Redesigning a minibinder for NrdH-redoxin

The target was NrdH-redoxin from the TACK group, possibly a single domain of the protein: MERIKRKLRVYTTPKCIRCRQLKRWLKIKGFEFEELDLSNTEVQADLVMKDVYSTSSPILEVGKRFIMANEIFEGERLNEKVLQEALEASSR

The starting binder was this 65-residue sequence: NSSSLFEFLSPEELARLKRRVARWVKPLAKKLGLSPETVERRIDEVRRYVEERLERRRERRRRRQ

Backbone model:
Amino acid sequence: MERIKRKLRVYTTPKCIRCRQLKRWLKIKGFEFEELDLSNTEVQADLVMKDVYSTSSPILEVGKRFIMANEIFEGERLNEKVLQEALEASSR
Amino acid sequence: NSSSLFEFLSPEELARLKRRVARWVKPLAKKLGLSPETVERRIDEVRRYVEERLERRRERRRRRQ
């Protein structure tokens, strides 16, 4: 049985307030996602393979697109317009 | 077989891969509070995993053809 939704991945680090904010928002909106620990060297290798080199968390992977922390957040607040645009484009 | 040679990085390609990995892994590991010795081991570990992923990617493409 195959899901038709795009896979979502959230890359986090330990003690990351911004990561908790993003995850909470995604859960409230009803999105399922895989959480990956950016401190894990296999996760880091996966990101190298995808040419993603951010040192900031969270990182949101939507399909083939990666949205970095400085796009996910405007200051301390989630940039909901950016997030909704990316998630709506991928869910089709 | 020239396609086999592309599966094995030249010394110069390997050096470039190591530098790319280090350039990203060093600042990330520093933010995570890792010791300098641990950082160097991580750079090598990430590089090895990348090499494994490159090999698997090539094998997947071969099977699909």

All structures and outcomes here come from computational predictions of the interface, and none was measured.

The first design combined K31Q+R42L+R57L, and as far as predicted binding went, it was highly detrimental. In the starting binder, which served as the first incumbent, Lys31, Arg42 and Arg57 made hydrogen bonds to the backbone of the target's Thr55, Ser39 and Met49, respectively. Leucine cannot make such bonds with its side chain, and glutamine is shorter than lysine and uncharged. The new complex could not be modelled reliably, so the loss of these polar anchors was only a plausible explanation.

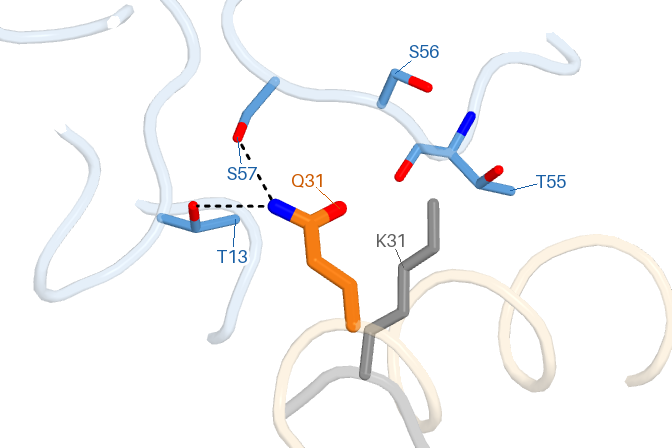
K31Q near the target's Thr13, Thr55, Ser56 and Ser57, with the old side chain in gray, the new one in orange and target residues in blue. Dashes in these pictures mark polar contacts in a single prediction; a bond that most other predictions lack is treated as absent in the text.

The effect of R20P+V46T+Y49H on predicted binding, judged against the incumbent, was a large reduction. Arg20, in the binder's first helix, had hydrogen bonded to the target's Tyr53. In the second helix, Val46 had rested against the target's Thr41, Gln44 and Ala45, and Tyr49 against Thr41, Glu42 and Ala45. Proline tends to disrupt a helix, and the other substitutions made a packing surface more polar. Any of them could have contributed, and no dependable structure emerged to tell them apart.

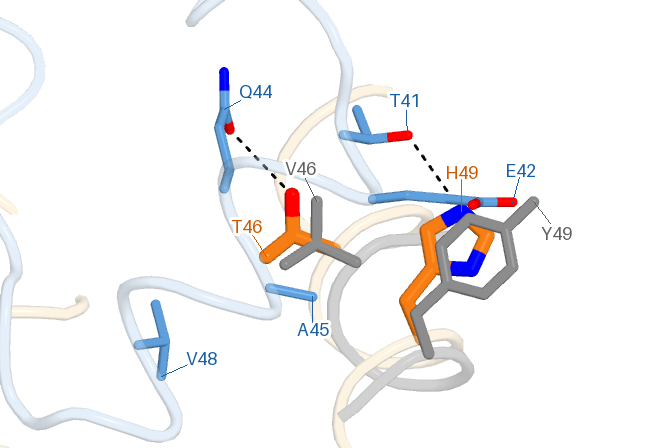
V46T and Y49H beside the target's Thr41, Glu42, Gln44, Ala45 and Val48.

For binding to the target, K31R+R53E+R57F was predicted to be very harmful. The binder's Arg53 had formed a salt bridge with the target's Asp46 while lying across Ala45 and Met49. Glutamate put a negative charge where it could be repelled by Asp46, and phenylalanine at 57 could not replace the hydrogen bond to the Met49 backbone. Both were reasonable suspects, although the binder's placement was too uncertain to check either.

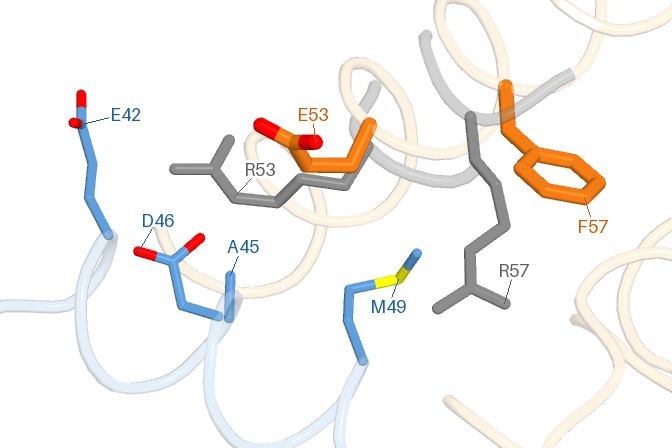
R53E and R57F, laid onto the earlier design's pose, with the target's Glu42, Ala45, Asp46 and Met49.

Once W24L+R42I+V50T was in the sequence, expected affinity was much lower. The binder's Trp24 had covered a broad patch formed by the target's Gln44, Leu47, Val48, Tyr53 and Ser54, and had hydrogen bonded to the backbone of Tyr53 and Ser54. Leucine offered far less surface. Isoleucine at 42 gave up the bond to Ser39, while threonine at 50 brought a hydroxyl to the target's nonpolar Ala45 and Val48. With no trustworthy model of the complex, the blame could not be divided.

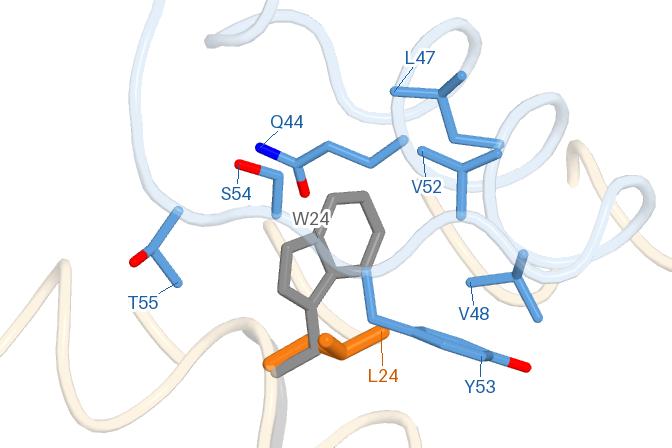
W24L, laid onto the earlier design's pose, among the target's Gln44, Leu47, Val48, Tyr53, Ser54 and Thr55.

With V46I alone, the binder was predicted to grip the target far worse. Isoleucine is just one carbon larger than valine, yet the binder no longer found a convincing position. Val46 had sat directly against the target helix carrying Thr41, Gln44 and Ala45, so one inference was that this spot had little room to spare.

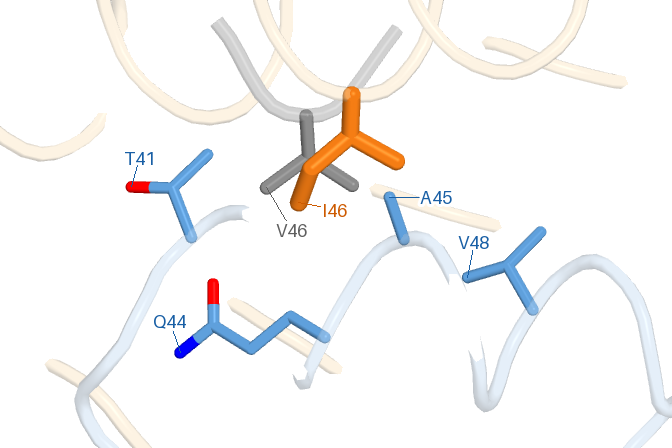
V46I facing the target's Thr41, Gln44, Ala45 and Val48.

In terms of modelled binding, V25S+L28M+R53K was strongly detrimental. The binder's residue 25 only grazed the target's Gln44, whether valine or serine. Lys53 kept the salt bridge to the target's Asp46 and added one to Glu42. The visible damage lay along the binder's first helix: Leu28 had nestled against Leu38, Gln44 and Thr55, whereas the more flexible Met28 held no lasting contact. Nearby, Lys31 lost its bond to the Thr55 backbone and Leu32 lost Ser39. This pointed toward L28M without isolating it.

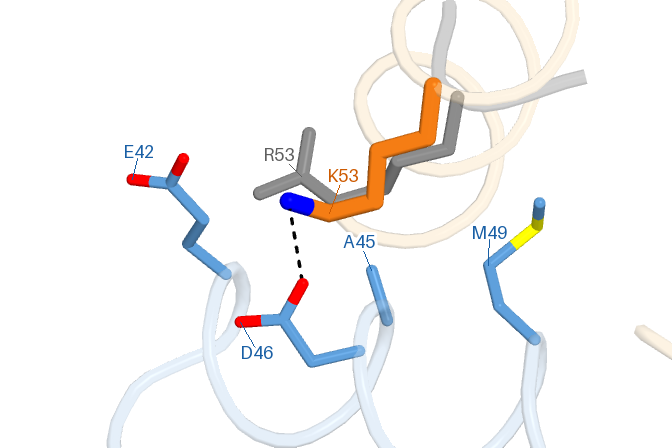
R53K with the target's Glu42, Ala45, Asp46 and Met49.

Judged against the incumbent, V46A brought a steep reduction in computed binding. No reliable complex was obtained, and alanine was probably too small to fill the space against the target's Thr41, Gln44 and Ala45. Since both a larger and a smaller side chain had fared badly on their own, the binder's position 46 appeared to need a close match in size.

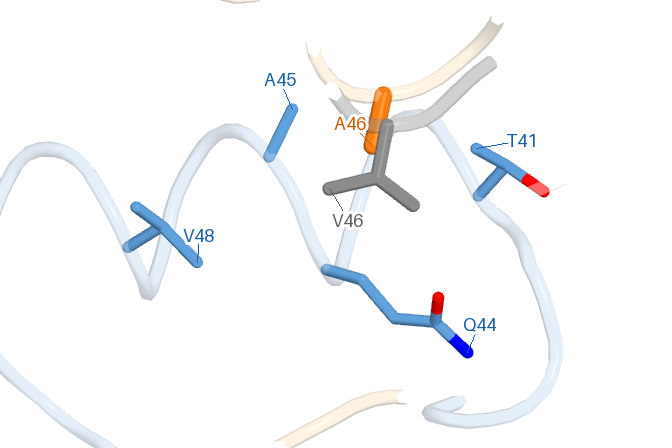
V46A opposite the target's Thr41, Gln44, Ala45 and Val48.

For predicted binding, S2R+L32M+V46T was harmful. The binder's residue 2, in a loop, did not engage the target before or after. Met32 kept leucine's contact with the target's Ser39 but lost Thr13. Thr46, similar in shape to valine, stayed against Gln44 and Ala45 and hydrogen bonded to Gln44, but let go of Thr41.

Elsewhere, the binder's Trp24 traded its backbone bonds with Tyr53 and Ser54 for one with Val52, Arg20 gained a bond to the Val48 backbone, and Leu28 parted from Gln44. The new hydrogen bonds apparently did not make up for what was lost.

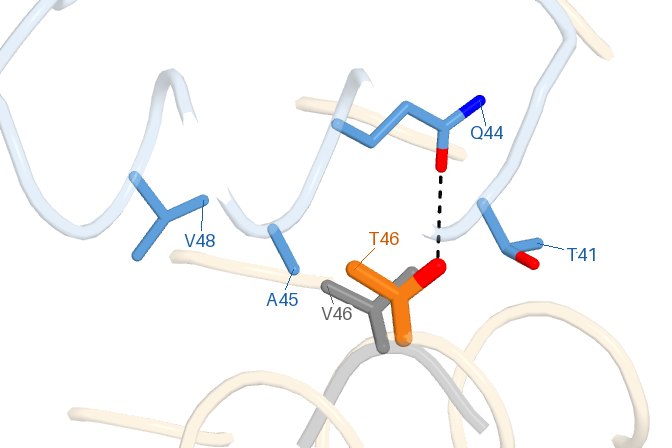
V46T alongside the target's Thr41, Gln44, Ala45 and Val48.

With E45H in place, expected affinity fell sharply. Glu45, on the binder's second helix, had both leaned against the target's Thr41 and hydrogen bonded to it. Histidine can also form hydrogen bonds, but its ring has a different reach and geometry and lacks the negative charge. That may have spoiled the pairing, though the model was too uncertain to show how.

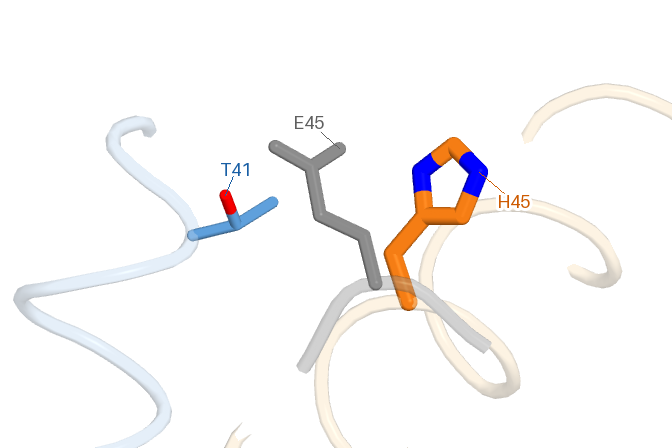
E45H next to the target's Thr41.

Carrying D44E+Y49L+R53K, the binder was predicted to hold the target about as well as before, and the incumbent stayed. The binder's residue 44 had no regular partner in either form. Leu49 preserved tyrosine's contacts with the target's Thr41 and Ala45 but not Glu42, while Lys53 again formed salt bridges with both Glu42 and Asp46. A small loss and a small gain may have cancelled, or neither may have mattered much.

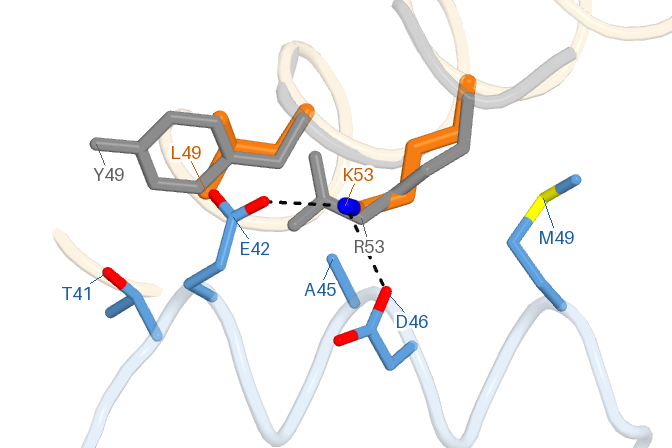
R53K and Y49L with the target's Thr41, Glu42, Ala45, Asp46 and Met49.

As far as computed binding went, R53L was detrimental. Leucine still lay against the target's Ala45 and Met49, but the salt bridge to Asp46 was gone. Contacts also shifted along the binder's second helix, where Glu45 and Val46 lost Thr41 while Arg42 gained hydrogen bonds to Thr41 and Gln44. This single substitution suggested that nonpolar contact was only part of the job at position 53, and that the positive charge mattered too.

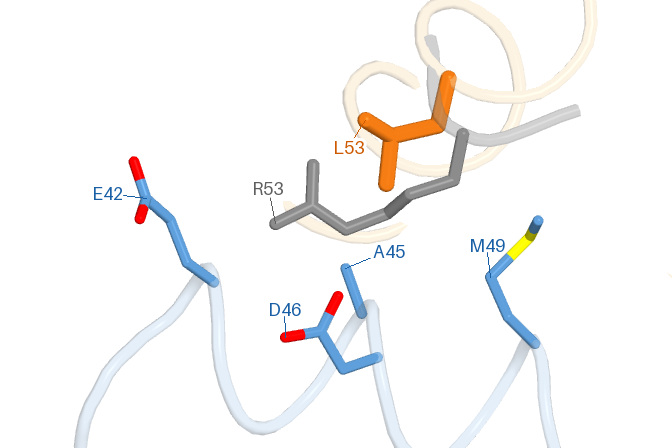
R53L near the target's Glu42, Ala45, Asp46 and Met49.

The modelled effect of L32V, relative to the incumbent, was a large drop in binding. The binder's Leu32 had reached the target's Thr13 and Ser39, both in loops. Valine is shorter, branches closer to the backbone and is less comfortable in a helix. Reduced reach or a less stable helix could have been responsible, but there was no credible bound structure to inspect.

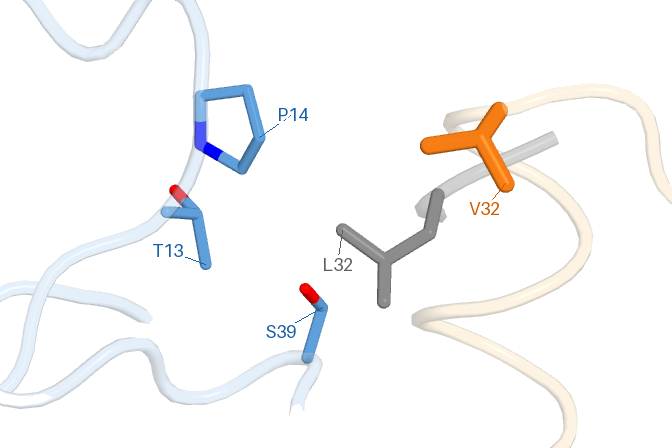
L32V beside the target's Thr13, Pro14 and Ser39.

For binding to the target, W24F was predicted to be beneficial, and this design became the incumbent. Phenylalanine kept tryptophan's contacts with the target's Gln44, Leu47, Val48 and Tyr53, and touched Thr55 in place of Ser54. It gave up the hydrogen bonds to the backbone of Tyr53 and Ser54, which were evidently dispensable. The likeliest reading was that a compact aromatic ring fitted this largely nonpolar patch better. Leucine had been tried here only with other substitutions, so the need for a ring remained unproven.

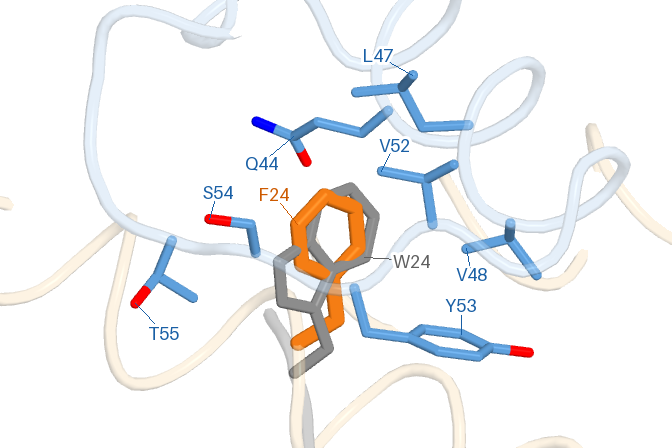
W24F among the target's Gln44, Leu47, Val48, Tyr53, Ser54 and Thr55.

Once K31R+R42N+D44R was added to the Phe24 design, expected affinity was higher, and all three were carried forward. In that incumbent, the binder's Lys31 had only brushed the target's Thr55 and Ser56, whereas the longer Arg31 hydrogen bonded to the Thr55 backbone. Asn42 stayed against Thr41 but dropped the bond to Ser39, and Arg44, like the aspartate before it, made no persistent contact. The restored bond at 31 was an appealing explanation, although it was not tested separately. K31R had also appeared in a much weaker design alongside R53E+R57F.

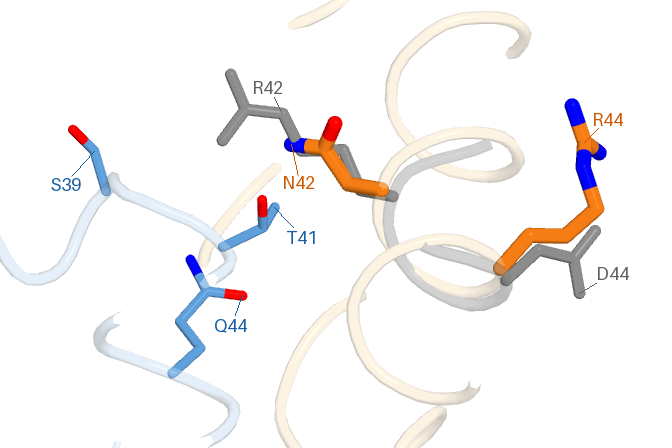
R42N and D44R with the target's Ser39, Thr41 and Gln44.

With R31H+V46A+R53K, the binder's modelled grip was far worse than the incumbent's. His31 lost the hydrogen bond to the target's Thr55, and Ala46 merely skimmed Thr41, Gln44 and Ala45. Lys53 paired with Glu42 and Asp46 but left Ala45. The binder's Tyr49 also lost Ala45, Val50 moved from Val48 to Met49, and Phe24 picked up Val52. This rearrangement fitted the idea that Val46 helped seat the second helix.

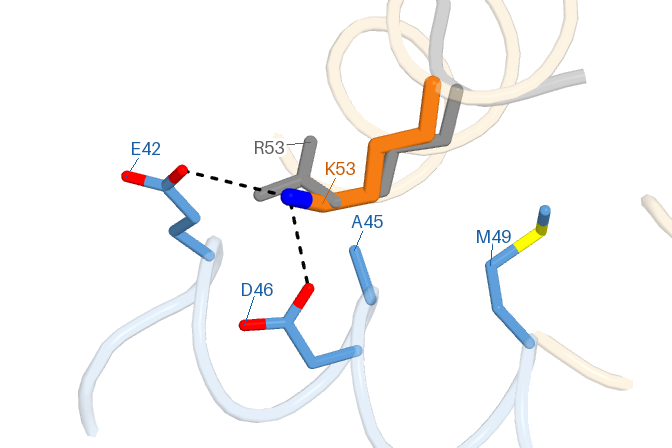
R53K facing the target's Glu42, Ala45, Asp46 and Met49.

Where predicted binding was concerned, R31P+N42T+R53Y was severely detrimental. Proline removed the binder side chain that bonded to the target's Thr55 and risked distorting the first helix. Tyrosine at 53 could not form the salt bridge to Asp46, and threonine changed the shape presented to Thr41. The complex was not resolved with any certainty, leaving each contribution unknown.

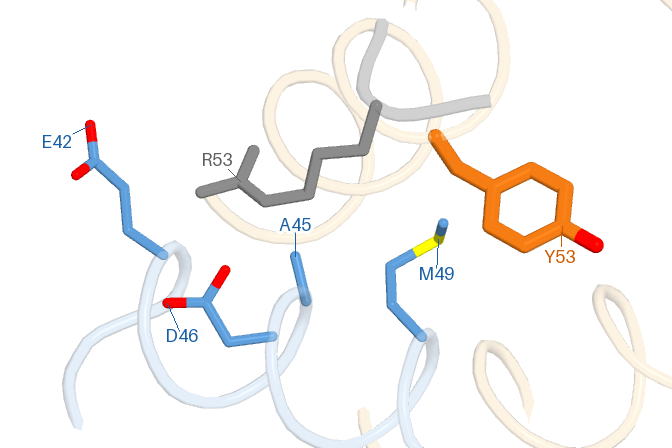
R53Y, laid onto the earlier design's pose, with the target's Glu42, Ala45, Asp46 and Met49.

The effect of P27G+A29G+R53K on computed binding was an improvement over the incumbent, and all three were kept. Lys53 formed salt bridges with the target's Glu42 and Asp46 while remaining against Ala45 and Met49. The binder's Pro27 and Ala29 had not engaged the target in the incumbent. Gly27 now touched Thr55 lightly, Gly29 stayed clear, and Leu28 lost Leu38.

The added salt bridge may have helped, but lysine had made it in unchanged and much weaker designs too. The glycines might have let the first helix settle differently, something the contacts alone could not establish.

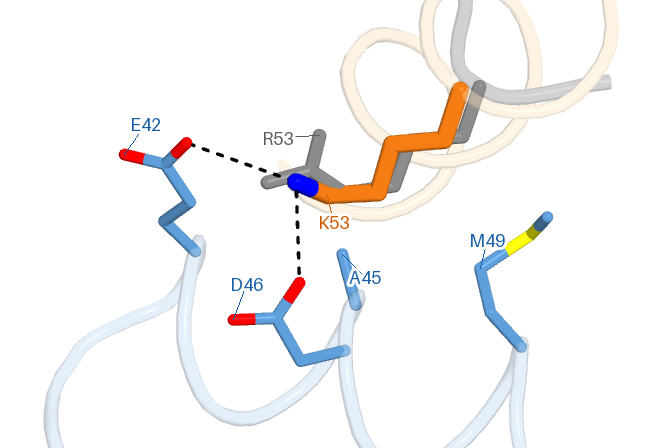
R53K alongside the target's Glu42, Ala45, Asp46 and Met49.

For binding to the target, R20M+V46I+K53I was expected to be very harmful. In the incumbent, the binder's Arg20 had formed a salt bridge with the target's Asp51, and methionine retained only the contact with Tyr53. Ile53 lost Glu42, Asp46 and Ala45, keeping just Met49, which Val50 now touched as well. Ile46 met the same target residues as valine, so its contacts showed no defect, although V46I had fared badly alone. The missing salt bridges probably added to the loss.

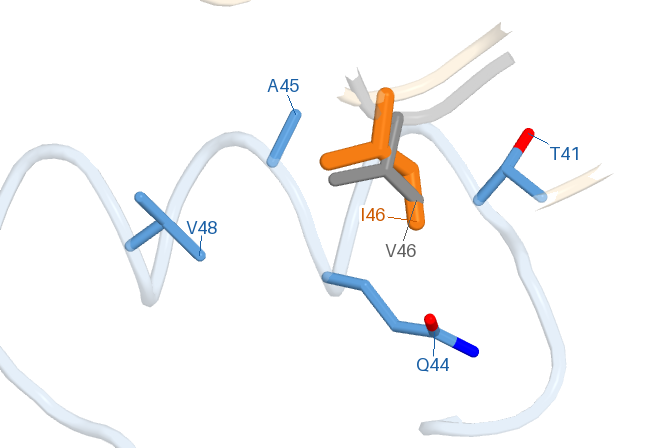
V46I against the target's Thr41, Gln44, Ala45 and Val48.

The best design overall therefore carried W24F+P27G+A29G+K31R+R42N+D44R+R53K. It was predicted to bind far better than the starting sequence, with a confidently modelled interface: NSSSLFEFLSPEELARLKRRVARFVKGLGKRLGLSPETVERNIREVRRYVEEKLERRRERRRRRQ

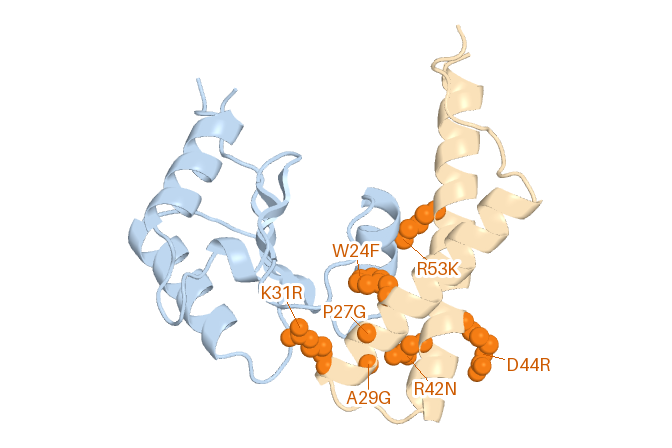
The whole final complex, with the target in pale blue, the binder in pale orange and the side chains that differ from the start as orange spheres.

The predictions favored a binder with closely fitted nonpolar side chains flanked by positive charges. On its first helix, that meant phenylalanine at 24 against the target's Gln44, Leu47, Val48 and the Tyr53 to Thr55 loop, with Val21 beside it on Val48. Leu28 covered Gln44 and Thr55, and Leu32 reached Thr13 and Ser39. Arg20 paired with Asp51, and Arg31 supplied a hydrogen bond to the loop, ending up on Ser56 in the final model.

On the second helix, the predictions favored valine at 46 against the target's Thr41, Gln44 and Ala45, glutamate at 45 bonded to Thr41, and a long positive side chain at 53 near Glu42 and Asp46. Asn42, Tyr49, Val50 and Leu54 completed the contact from Thr41 to Met49. The clearest things to avoid, each tested alone, were a larger or smaller residue at 46, valine at 32, histidine at 45 and an uncharged leucine at 53. New prolines in the first helix and a negative charge at 53 also looked unfavorable, though they were tried only in combinations.